The target is a bacterial mRNA interferase.

Target sequence: MRRGQVWWVDFGEPEGSKPGYRHPALVLQRDEVNASRINTVVVCVLTSNRSLANAPGNTLLPRRATGLPRDSVANASQIATVNKEDLDALAGTVPPRLLDRVNGGLRWFLCLDA

Starting minibinder sequence: SKELQEMMGKHAEFFNLLQAGKYDKAAKLVKENYKHKELAGHMKDNTEQQLDVTEDKEAGEKLEELLAKINRLLS

This is the structural model for those sequences.
């Protein structure tokens, strides 16, 4: 898998506000780390709840950009670490222009630009 | 902070106006707030995102008009 890909992920049982079961997520982890022996990958959860785009930092993505059946929101508040083995199926790859928009939202949400 | 909460509230209001197709009200909100650079940047980003997912031709044209107004105010 590579950064910018959208995968269906097996999250297991739901826990609090975390998504459960099979759920789409966007790979955020840099490819040099993805190619290493690390067993984990950092992802941003995608949701079809379009109303979450009301928050700055969240990014609305058209379905054609993710390969998913519905438009999605990259939810900056739901960054998760998952095992590489839990990435079930590749749905698509977010084009660079839209991935840059997600990057900007994450930078703002996480205060990475100070 | 109170300033951040106000900005997030105005961004949410802007998003709701776009979802409701109230583009004239959305443009007014931009005109009232464009000097707040962080908020204006978020409203521009939101308009672009909405344009990327909109399949209705008339709505797309209205969103392009709004984006052009935003760009002129921020230039």
């Amino acid at each position: 898998m590579r950064r910018g890909q959208v995968w269906w992920v097996d999250f297991g049982e739901p826990e609090g506000s975390k998504p459960g079961y099979r759920h789409p997520a966007l790979v955020l982890q840099r490819d040099e780390v993805n190619a290493s022996r690390i067993n984990t990958v950092v992802v941003c959860v995608l949701t079809s709840n379009r109303s979450l785009a009301n928050a700055p930092g969240n990014t609305l993505l058209p379905r054609r950009a993710t390969g998913l059946p519905r438009d999605s929101v990259a939810n900056a508040s739901q960054i998760a670490t998952v095992n590489k083995e839990d990435l079930d199926a590749l749905a698509g790859t977010v084009p660079p222009r839209l991935l840059d928009r997600v990057n900007g939202g994450l930078r703002w949400f996480l205060c990475l630009d100070a | 902070s109170k300033e951040l909460q106000e900005m997030m509230g105005k961004h949410a209001e802007f998003f709701n106006l776009l979802q409701a197709g109230k583009y004239d009200k959305a443009a007014k909100l931009v005109k009232e707030n464009y000097k707040h650079k962080e908020l204006a940047g978020h409203m521009k980003d939101n308009t672009e995102q909405q344009l990327d997912v909109t399949e209705d031709k008339e709505a797309g044209e209205k969103l392009e008009e709004l984006l052009a107004k935003i760009n002129r105010l921020l230039s």

All structures and binding effects described here come from prediction rather than measurement.

With His42Ile, the binder is predicted to bind far less readily than the starting sequence, which remains the working design. His42, in binder helix 3, lies against target Pro56 and Trp108 and hydrogen-bonds to the latter. The variant cannot be placed reliably, suggesting that branched isoleucine substitutes poorly for a flat ring.

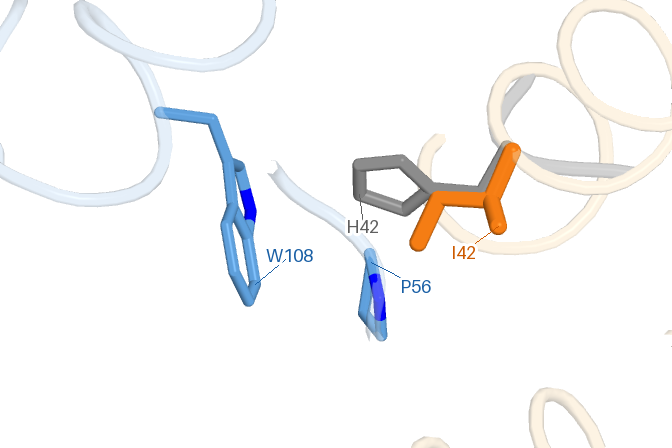
His42Ile on the earlier pose beside target Pro56 and Trp108, with the old side chain gray, the new one orange and target residues blue. Each close-up shows one of several predicted models, with close polar atoms joined by dashes; the text follows the consensus of the predictions, so the two can differ.

The Glu48Tyr variant's computed affinity is far lower than the working design's. Binder Glu48, in helix 3, forms a salt bridge with target Arg101. Tyrosine removes the charge and adds bulk, either of which could explain why no dependable complex emerges.

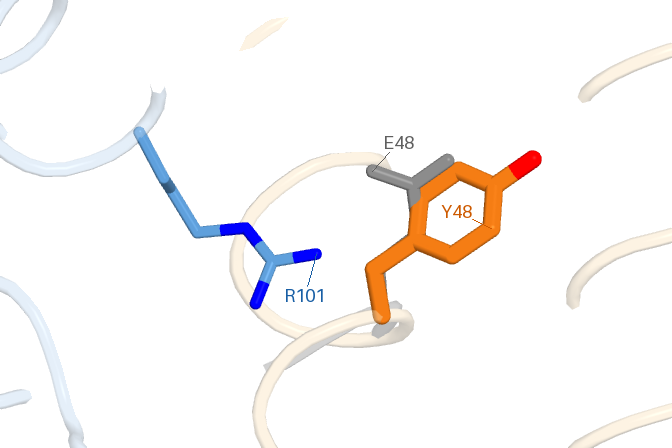
Glu48Tyr overlaid on the earlier pose near target Arg101.

For this binder, Phe15Glu severely hinders predicted binding. Phe15, in binder helix 1, covers target Ser51, Ala53 and Asn54. The variant's placement is uncertain, but a carboxylate is probably costly to bury where the ring sat.

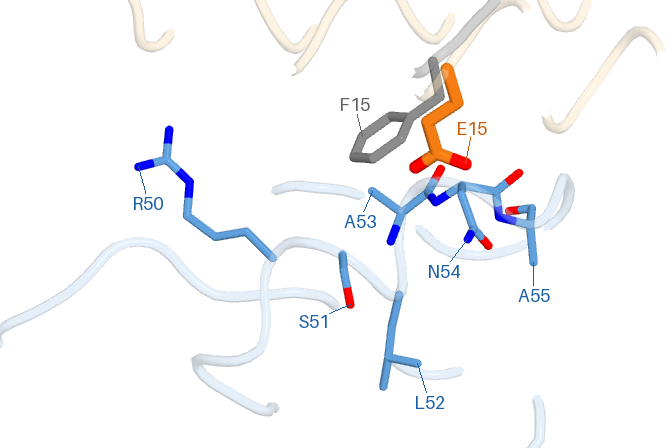
Phe15Glu on the earlier pose, alongside target Arg50 through Ala55.

When it comes to Ala12Gln, modelled binding gets much worse. Binder Ala12, in helix 1, only grazes target Asn54. Glutamine may be too large for the space, although no reliable structure is available to confirm crowding.

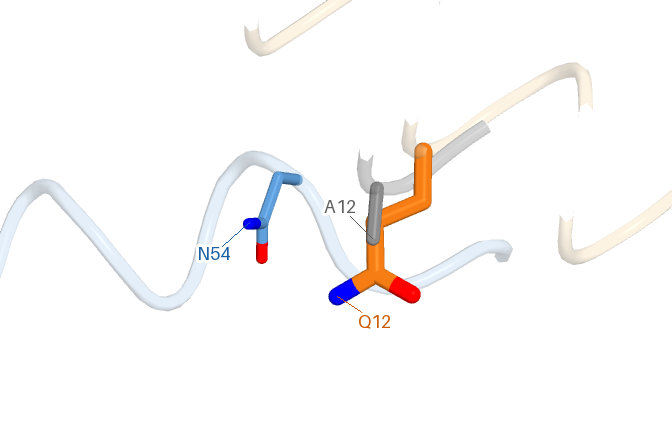
Ala12Gln beside target Asn54.

The Glu55Gln variant, built from the working design, is predicted to be much the weaker binder. Glu55, in a binder loop, makes a salt bridge with target Arg63. Glutamine is similar in size yet yields no convincing complex, which points to a need for the charge.

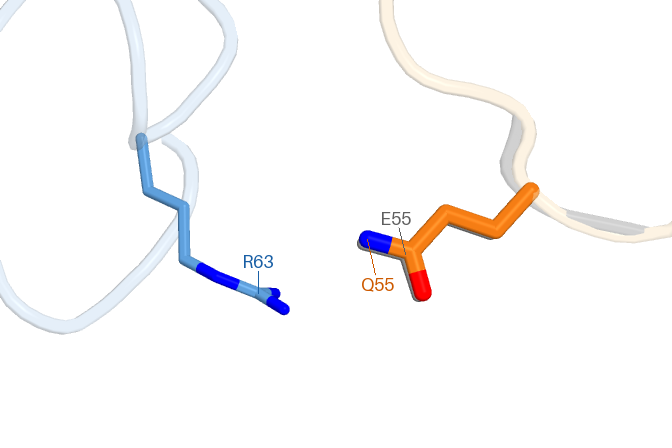
Glu55Gln superimposed on the earlier pose near target Arg63.

If the binder takes on His11Phe, its engagement with the target is expected to be enhanced, and the mutation is carried forward. In helix 1, phenylalanine keeps histidine's packing against target Asn54, Ala55 and Pro56 but gives up the hydrogen bond to the Asn54 backbone. Binder Asn46 also loses its hydrogen bond to the target Ala53 backbone, and binder Glu48 its salt bridge to target Arg101. Burying a larger, less polar ring apparently outweighs these losses.

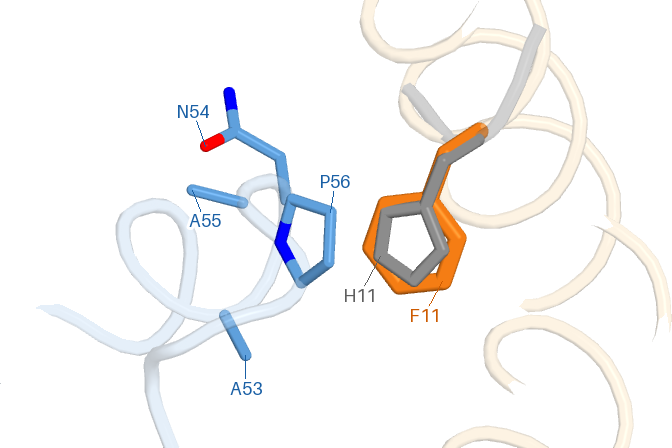
His11Phe with target Ala53, Asn54, Ala55 and Pro56.

With Glu48Asp, the binder is predicted to bind far less readily than the new working design, and its position becomes uncertain. Binder Glu48 now only brushes target Arg101, so the contacts do not explain so large a loss. Aspartate keeps the charge but may lack the reach.

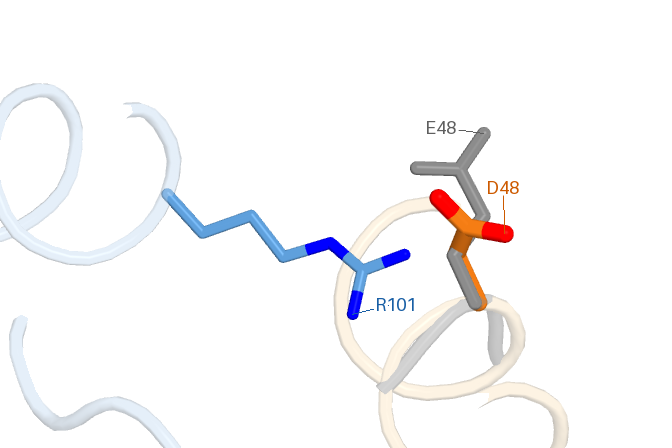
Glu48Asp on the earlier pose beside target Arg101.

The computed affinity of Glu55Gln, now in the Phe11 background, is again far lower than the working design's. Binder Glu55 still pairs with target Arg63, and the neutral amide again leaves the complex unresolved, reinforcing the inference that this charge matters.

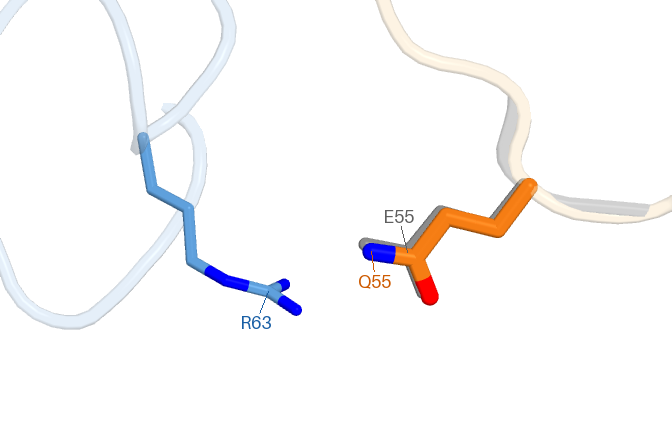
Glu55Gln and target Arg63, overlaid on the Phe11 design's pose.

For this binder, Gln49Gly greatly hinders modelled binding. Gln49, in binder helix 3, rests against target Thr59 and Arg101 and hydrogen-bonds to the target Leu60 backbone. Glycine removes the side chain and may loosen the helix, plausibly explaining the lack of a settled binding mode.

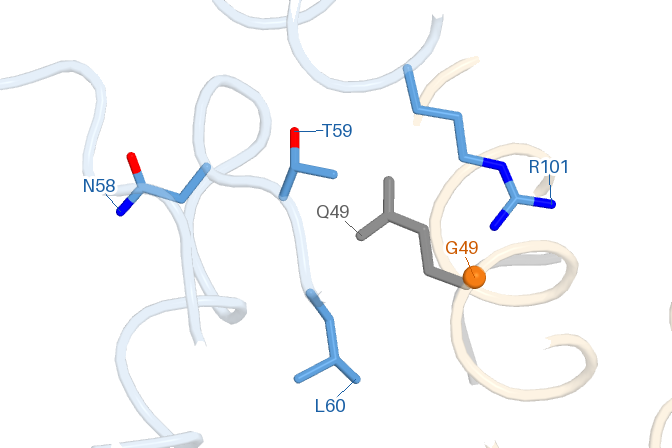
Gln49Gly on the earlier pose, with target Asn58, Thr59, Leu60 and Arg101.

In the case of Glu38Met, predicted binding gets far worse. Binder Glu38, in helix 3, accepts a hydrogen bond from target Trp108. Methionine is a poor acceptor and gives no trustworthy placement, suggesting that a nonpolar chain cannot replace this bond.

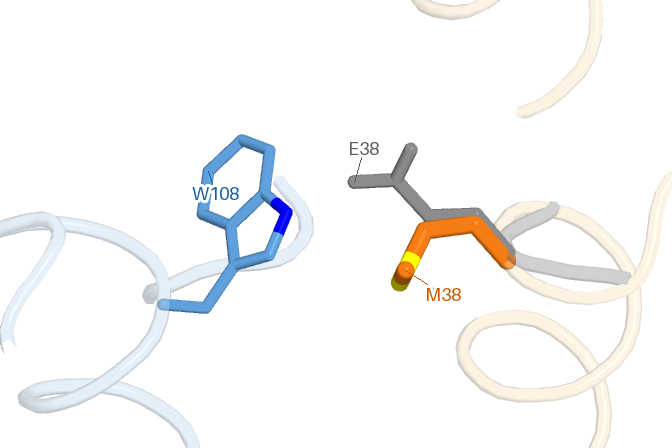
Glu38Met overlaid on the earlier pose near target Trp108.

Built from the working design, Asp52Glu is computed to be a far weaker binder. Asp52, in binder helix 3, forms salt bridges with target Arg97 and Arg101, while its backbone hydrogen-bonds to target Arg64. The variant keeps the charge but has no clear docking position, so the extra methylene probably upsets a close geometric fit.

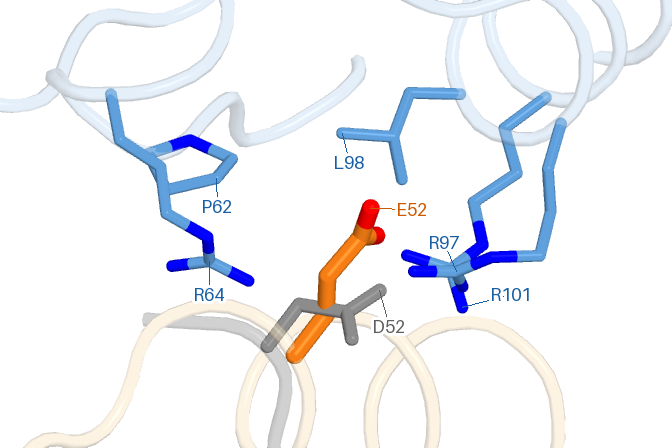
Asp52Glu on the earlier pose among target Pro62, Arg64, Arg97, Leu98 and Arg101.

If the binder takes on His42Phe, its predicted engagement is enhanced, and this variant becomes the working design. Phenylalanine retains the packing against target Pro56 and Trp108 without the hydrogen bond, and binder Glu48 regains its salt bridge to target Arg101. Given the earlier isoleucine result, the site seems to favor an aromatic ring rather than hydrophobicity alone.

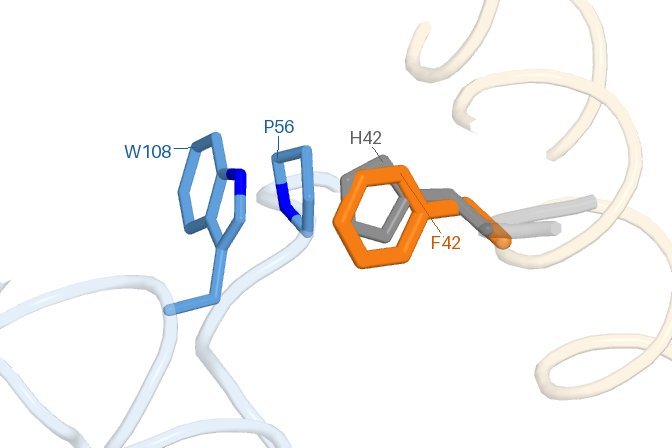
His42Phe beside target Pro56 and Trp108.

With Phe15His, the binder is expected to bind less readily. Histidine still meets target Ala53 and Asn54 but loses phenylalanine's contact with target Ser51. A smaller, more polar ring appears to cover this patch only partly, consistent with the larger penalty for glutamate.

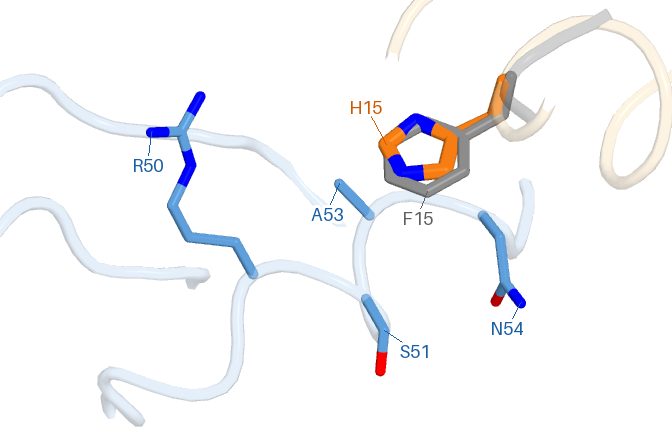
Phe15His with target Arg50, Ser51, Ala53 and Asn54.

The Val53Asn variant's modelled affinity is far lower than the working design's. Binder Val53, in helix 3, nestles against target Leu60, Pro62 and Asp71. No reliable arrangement emerges with asparagine, whose amide is probably ill suited to the nonpolar leucine and proline.

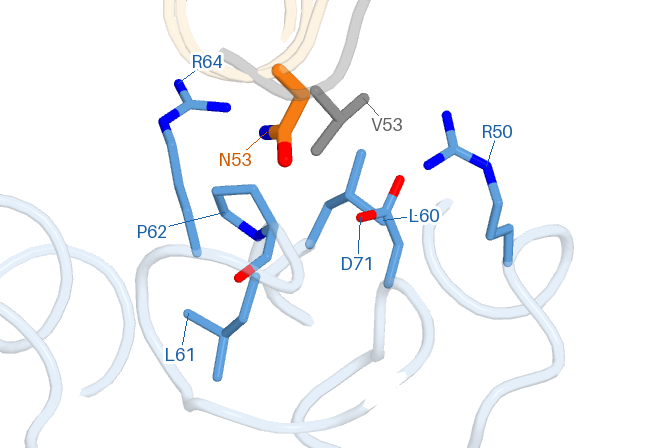
Val53Asn amid target Arg50, Leu60, Leu61, Pro62, Arg64 and Asp71.

For this binder, Met8Val is roughly neutral in predicted binding and is not retained. Both side chains touch target Pro56 from helix 1, suggesting that this contact tolerates different hydrophobic shapes.

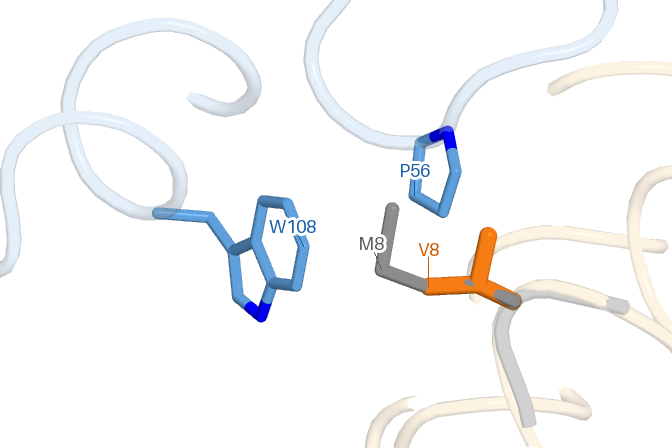
Met8Val near target Pro56 and Trp108.

When it comes to Gln19Glu, computed binding gets better, and the mutation joins the working design. Binder Gln19, in helix 1, scarcely reaches target Arg50, whereas glutamate forms a salt bridge with it. Binder Gln50 also gains a hydrogen bond to that arginine, and binder Asp52 settles against target Pro62. The new charge pair probably drives the gain, perhaps helped by these adjustments.

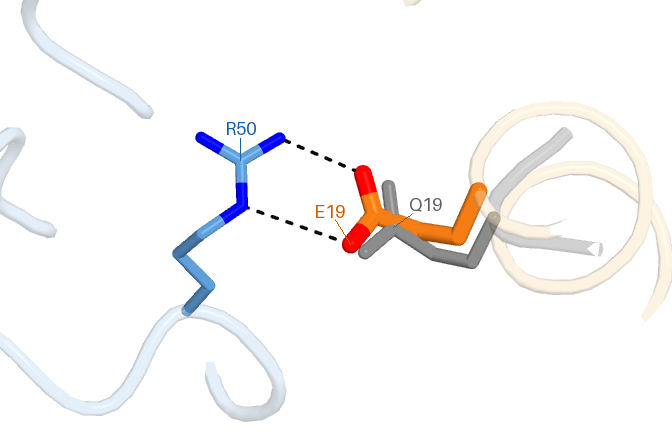
Gln19Glu beside target Arg50.

The Phe11Leu variant, built from this working design, is predicted to be the weaker binder. Leucine keeps contact with target Pro56 but not Asn54 or Ala55, and the contacts just gained by binder Gln50 and Asp52 disappear. New packing of binder Ala12 against target Asn54, and binder Gln49 against target Leu60, apparently cannot make up for the broad ring.

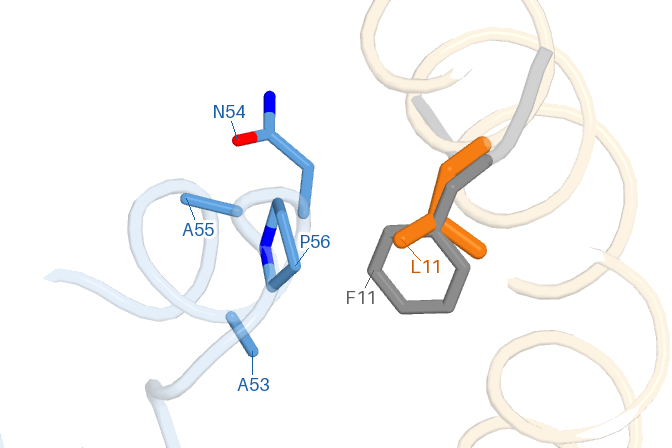
Phe11Leu alongside target Ala53 through Pro56.

If the binder takes on Glu48Gln, its engagement is expected to be impaired. Glutamine still lies against target Arg101 but forms no salt bridge, while binder Gln49 adds packing against target Leu60. Together with the tyrosine and aspartate variants, this suggests that both glutamate's length and its charge contribute.

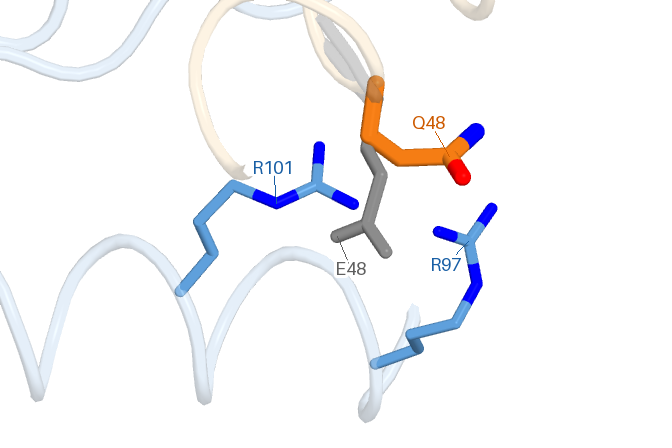
Glu48Gln with target Arg97 and Arg101.

The best design overall is His11Phe+Gln19Glu+His42Phe, which has a confidently modelled interface and is predicted to bind far better than the start.

Final sequence: SKELQEMMGKFAEFFNLLEAGKYDKAAKLVKENYKHKELAGFMKDNTEQQLDVTEDKEAGEKLEELLAKINRLLS

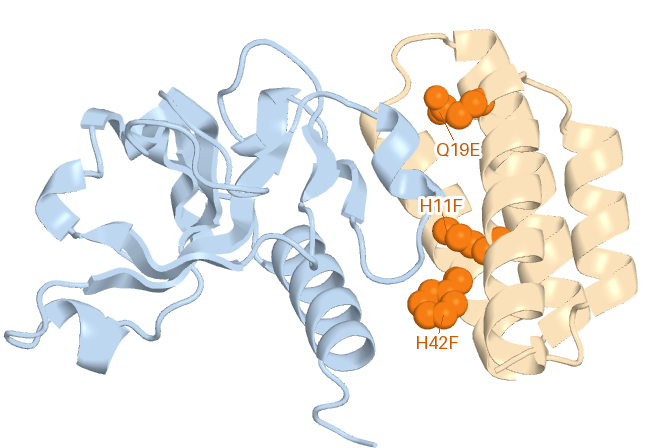
The whole final complex, with the target pale blue, the binder pale orange and side chains that differ from the start as orange spheres.

The predictions favor a binder that combines aromatic packing with well-placed acidic groups. Phenylalanines at binder positions 11, 15 and 42 cover target Ser51, Ala53 through Pro56, and Trp108. Binder Glu19, Glu48 and Glu55 pair with target Arg50, Arg101 and Arg63, respectively, and binder Asp52 with target Arg97 and Arg101. The binder also appears to need a hydrogen-bond acceptor at 38, glutamine at 49 to reach the target backbone, a compact nonpolar residue at 53 and a small one at 12, whereas position 8 accepts methionine or valine.

The predictions disfavor aliphatic replacements for the binder's rings at 11 and 42, polar residues at 15 and 53, glycine at 49, and loss of charge at 48 or 55. Even exchanging aspartate and glutamate at 48 or 52 sharply lowers computed binding, so each acid's length is best matched to its site.